# Side-chain swaps in an antibody Fv against a Cyanophyceae metal-binding protein

The target is a metal-binding protein from Cyanophyceae: MSKHILFVCKSCNSVHSDGIDYEKAEGTVLLNQLLNLYQNWSHQDELDIHPIGCLWTCSRPCSVAFSGTNKATYLFTKVPAAAAAALLQFSQLYLASKDGNIPWKQFPEVLQSAEVAKIPSV

The starting Fv, numbered sequentially along its heavy (H:) and light (L:) chains, is: VH: QVQLVQSGAEVKKPGASVKVSCKASGYTFTDHDMNWVRQATGQGLEWMGWMNLDYGYTGYAQKFQGRVTMTRNTSISTAYMELSSLRSEDTAVYYCARTLGYNDKTNTFAMAVWGQGTTVTVSS VL: QSVLTQPPSVSAAPGQKVTISCSGSSSNIGSNKVYWYQQLPGTAPKLLIYSDNKRPSGIPDRFSGSKSGTSATLGITGLQTGDEADYYCGTLDFSGGISVVFGGGTKLTVL

Every structure and binding outcome described here is computed rather than measured.

## 1. L:K33S

The first swap is L:K33S in CDR-L1. The lysine rests against target N40 and W41, hydrogen-bonds to Q44 and the Q39 backbone, and pairs its own backbone with that of N40. The prediction is that L:K33S leaves the binder holding the target far less tightly than the starting design, which remains the incumbent. No reliable pose emerges, but serine is presumably too short to span these partners.

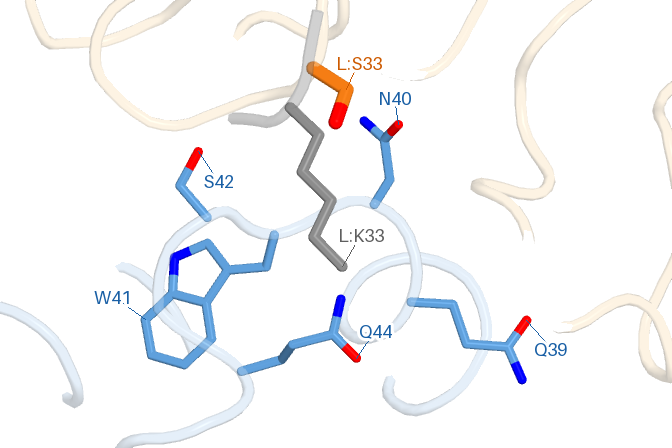
L:K33S is shown with the old side chain in gray, the new one in orange, and target Q39, N40, W41, S42 and Q44 in blue. In every panel, a dashed line is a polar contact in that particular model; the discussion ignores those that don't recur across predictions.

## 2. L:N32S

L:N32S shortens the neighboring asparagine, which shares a backbone hydrogen bond with target S42. In silico, the swap should lower affinity, and it is set aside. The variant cannot be placed on the target with confidence. A smaller side chain may fill this part of the interface less well.

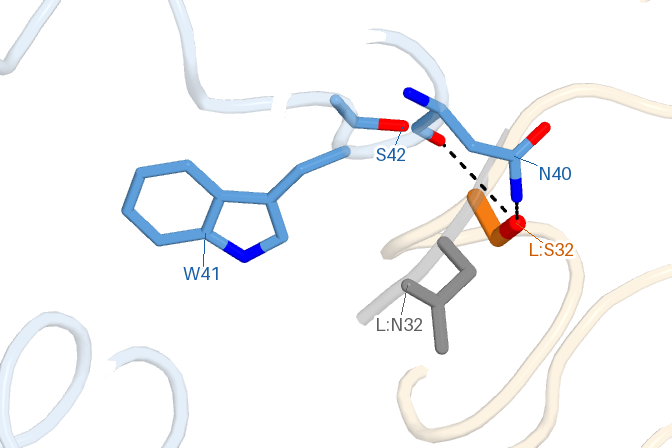
L:N32S appears beside target N40, W41 and S42.

## 3. H:K105Y and L:K33H

H:K105Y replaces a CDR-H3 lysine that grazes target Q39 and Q44, while L:K33H replaces the lysine engaging Q39, N40, W41 and Q44. One would expect this variant to bind far more weakly than the incumbent, and neither swap is kept. Its pose is uncertain, and the loss cannot be apportioned between the two changes.

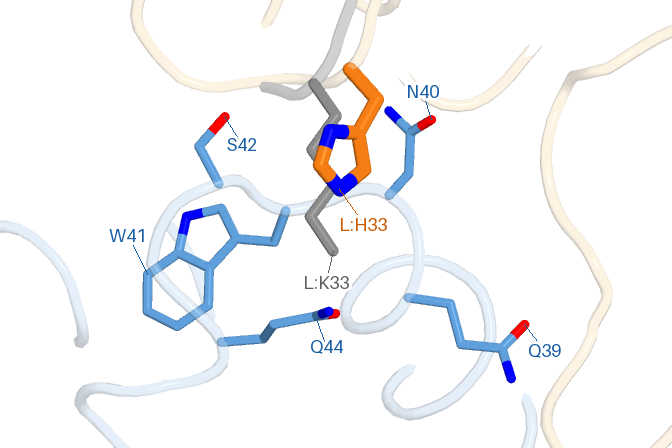
L:K33H is drawn with target Q39, N40, W41, S42 and Q44.

## 4. H:K105L

H:K105L alters only the heavy-chain lysine, with its glancing contact to target Q39 and Q44. As modelled, the swap probably leaves the Fv binding much less tightly, so the lysine stays. No dependable complex is obtained. Charge or loop shape could matter, but such faint contacts do not explain so large a loss.

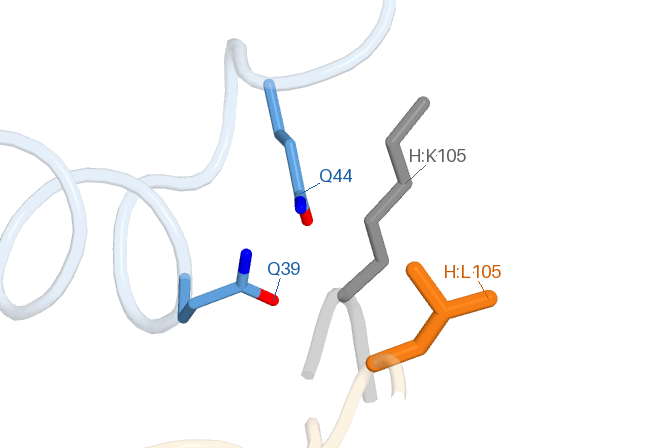
H:K105L is shown near target Q39 and Q44.

## 5. H:Y102F

H:Y102F removes the hydroxyl from a CDR-H3 tyrosine that has no persistent contact with the target. In silico, this should not appreciably alter affinity, and the incumbent stands. The phenylalanine lies against target N36, a contact that apparently adds little.

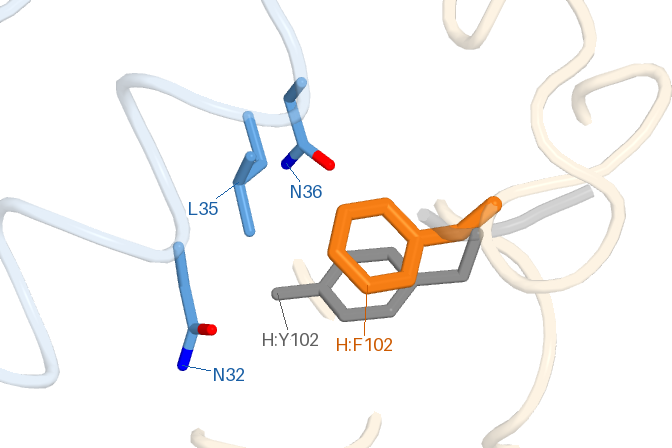
H:Y102F appears with target N32, L35 and N36.

## 6. H:Y102Q and L:I98V

H:Y102Q replaces the same unengaged tyrosine, and L:I98V trims a CDR-L3 isoleucine lying against target L37 and A85. One would expect the variant to bind more tightly than the incumbent, and both swaps are carried forward.

H:Q102 makes no lasting contact either, while L:V98 keeps L37 and loses A85. Valine preserves the nonpolar character suited to this patch, but the contacts do not account for the gain, and neither swap can be credited alone.

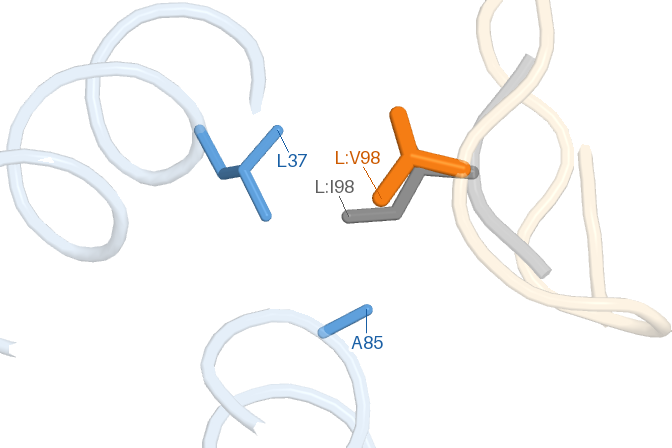
L:I98V is drawn beside target L37 and A85.

## 7. L:F94I

L:F94I removes a CDR-L3 ring that sits against target A85, L88 and Q89. The computed result is a binder that probably holds the target far less tightly, so the phenylalanine is retained. The pose is unresolved. A smaller, branched side chain plausibly cannot cover this helical surface as the flat ring does.

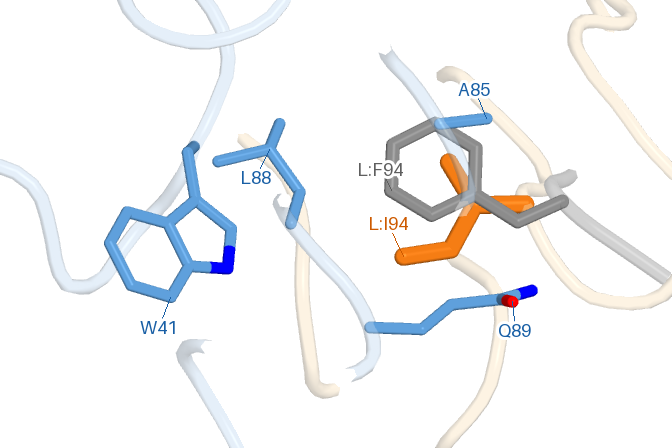
L:F94I is shown with target W41, A85, L88 and Q89.

## 8. H:Q102Y and L:K33H

H:Q102Y restores tyrosine at a position without stable contacts, and L:K33H again replaces the lysine spanning target Q39, N40, W41 and Q44. In silico, the pair should lower affinity, and the incumbent is unchanged. There is no trustworthy pose to inspect. Both variants containing L:H33 fare poorly, which casts suspicion on histidine, although neither isolates it.

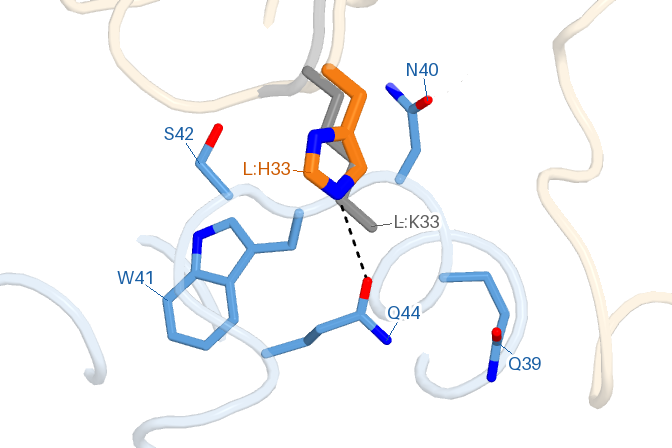
L:K33H appears among target Q39, N40, W41, S42 and Q44.

## 9. H:Y55L and L:K33F

H:Y55L replaces a CDR-H2 tyrosine that touches and hydrogen-bonds to target K24. L:K33F substitutes a ring for the lysine contacting target Q39, N40, W41 and Q44. Together they are predicted to leave the Fv binding about as tightly as before, and neither is adopted.

H:L55 only brushes target N32. L:F33 keeps the backbone pairing with N40 and lies against N40, S42 and Q44, while H:T108 gains a hydrogen bond to the N36 backbone. Broad packing may substitute for the lysine's polar bonds, though the two swaps could also offset each other.

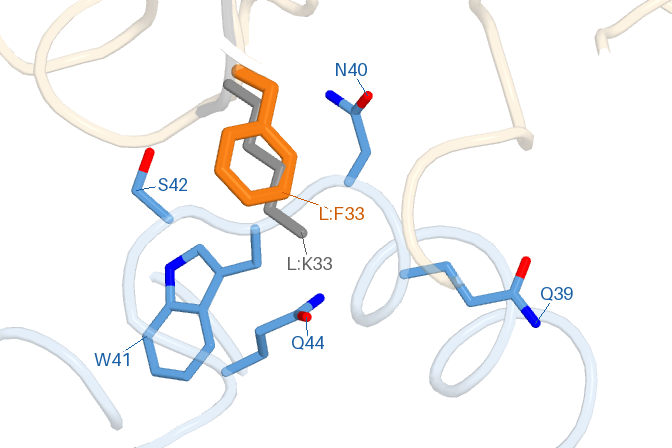
L:K33F is drawn with target Q39, N40, W41, S42 and Q44.

## 10. L:S31G

L:S31G removes the side chain of a CDR-L1 serine that forms backbone hydrogen bonds with target S42 and also bonds to Q92. One would expect this variant to bind far more weakly than the incumbent, and it is discarded. Its placement on the target is uncertain. Glycine lacks the hydroxyl and adds flexibility, which may unsettle the backbone pairing.

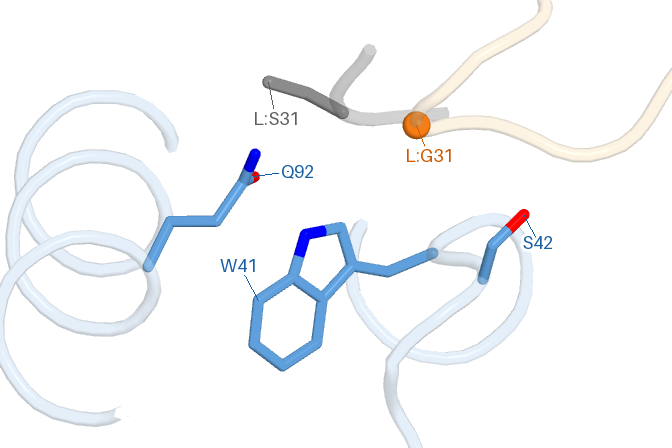
L:S31G is shown beside target W41, S42 and Q92.

## 11. L:N32T

L:N32T exchanges the asparagine bonded to target S42 for threonine. Modelled binding is much weaker, and the swap is not kept. Again no reliable pose is found. Threonine has a short reach, as serine does, and its branch close to the backbone may also strain CDR-L1.

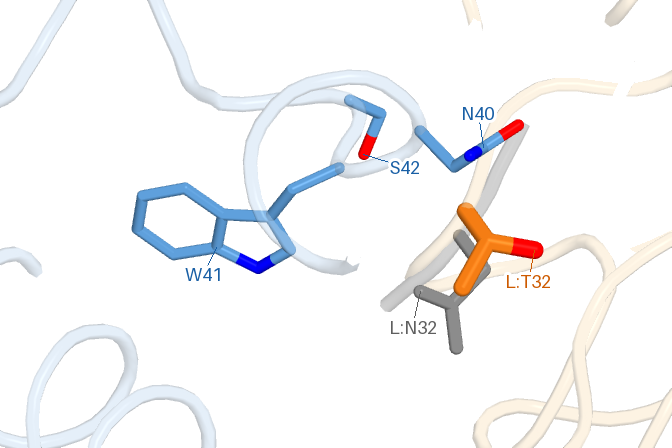
L:N32T appears with target N40, W41 and S42.

## 12. H:D104Y

H:D104Y replaces a CDR-H3 aspartate that makes no sustained contact with the target. In silico, the swap should raise affinity, and the variant becomes the incumbent.

The tyrosine lies against target N32 and N36 and forms a backbone hydrogen bond with N36. In addition, H:Y55 gains a hydrogen bond to target N32, and H:N107 meets N36. The likely benefit is that a large ring covers helical surface that the short, charged aspartate leaves unused.

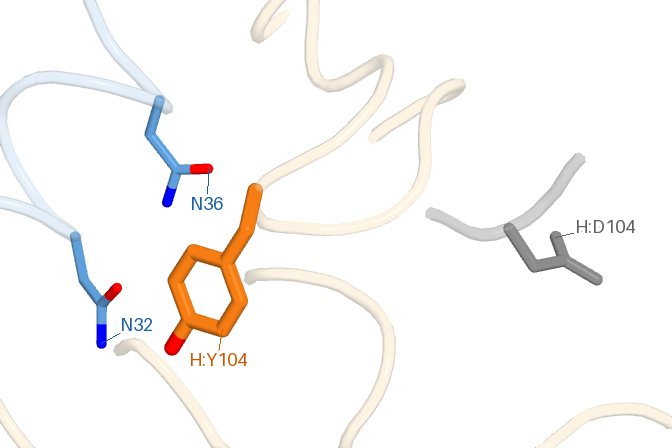
H:D104Y is shown at target N32 and N36, with the old binder superposed on the new pose.

## 13. H:N52L and H:N107L

H:N52L changes a CDR-H2 asparagine that skims target N36, and H:N107L changes a CDR-H3 asparagine resting against that same residue. One would expect the variant to bind much more weakly than the incumbent, so both asparagines stay.

H:L52 still only skims N36, whereas H:L107 moves to Q39 and N40. H:Y104 gives up its packing against target N32 and N36 for L35 and a backbone hydrogen bond with Q39, and H:F109 also loses N36. This displacement of CDR-H3 may explain the loss, but neither swap is tested alone.

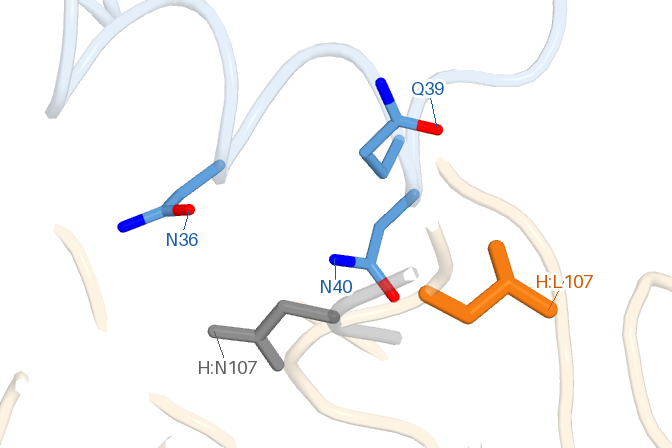
H:N107L is drawn near target N36, Q39 and N40.

## 14. L:N32F

L:N32F puts phenylalanine in place of the asparagine bonded to target S42. By prediction, the swap probably leaves the Fv binding more tightly, and it joins the incumbent.

The backbone hydrogen bond with S42 survives, and the ring settles against target N40, W41 and L88. Elsewhere, H:Y55 meets V29, H:N107 gains a backbone hydrogen bond with N40, and L:V98 regains A85, while L:F94 loses contact with L37 and A85. Taken with the serine and threonine results, this suggests a partly nonpolar space that rewards a side chain large enough to fill it.

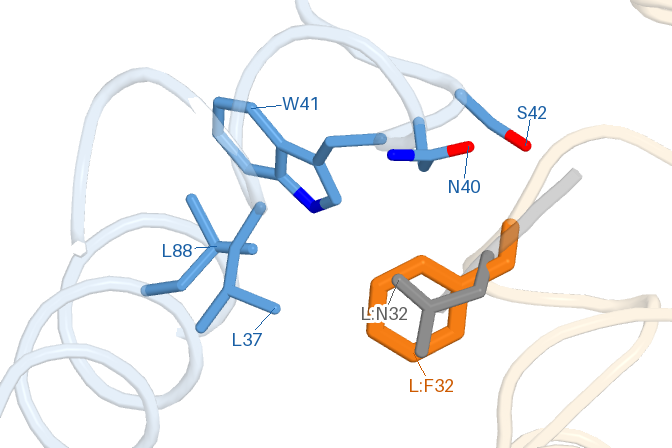
L:N32F appears with target L37, N40, W41, S42 and L88.

## The preferred design and what the target asks of a binder

Variant 14 is the best overall, carrying H:Y102Q, H:D104Y, L:N32F and L:I98V. It has a confidently modelled interface and is predicted to bind far better than the starting design.

Its sequence is: VH: QVQLVQSGAEVKKPGASVKVSCKASGYTFTDHDMNWVRQATGQGLEWMGWMNLDYGYTGYAQKFQGRVTMTRNTSISTAYMELSSLRSEDTAVYYCARTLGQNYKTNTFAMAVWGQGTTVTVSS VL: QSVLTQPPSVSAAPGQKVTISCSGSSSNIGSFKVYWYQQLPGTAPKLLIYSDNKRPSGIPDRFSGSKSGTSATLGITGLQTGDEADYYCGTLDFSGGVSVVFGGGTKLTVL

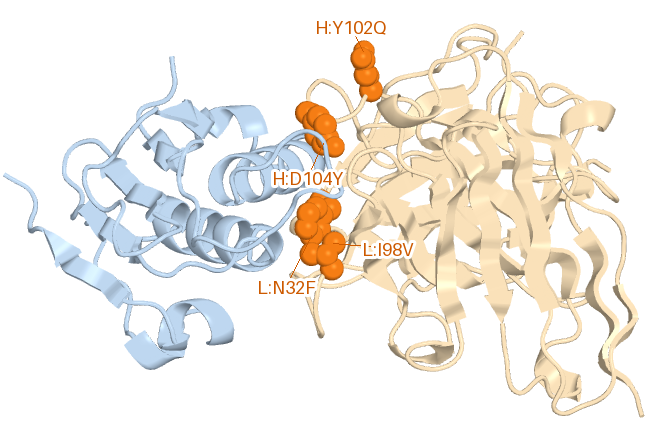
The final complex shows the target in pale blue and the binder in pale orange, with side chains that differ from the start as orange spheres.

The predictions favor a binder that covers the target helix from V29 to N40, pairs with the backbone at N40 and S42, and fills the nonpolar surface around L37, W41, A85 and L88. Aromatic rings suit H:104 against target N32 and N36, L:32 against W41 and L88, and L:94 against L88 and Q89. H:Y55, H:Y57 and H:F109 add further cover along the helix, and a small aliphatic residue serves at L:98.

The favored polar anchors are serine at L:31, bonding to target S42 and Q92, and the long lysine at L:33, reaching Q39 and Q44. Phenylalanine is tolerated at L:33, at least alongside H:Y55L. Lysine is also best retained at H:105, which in the final model has a backbone hydrogen bond with Q39.

The predictions disfavor glycine at L:31, serine or threonine at L:32, serine and possibly histidine at L:33, and isoleucine at L:94. Added hydrophobicity is not enough in itself, since leucine at H:105, or at H:52 and H:107 together, sharply weakens predicted binding.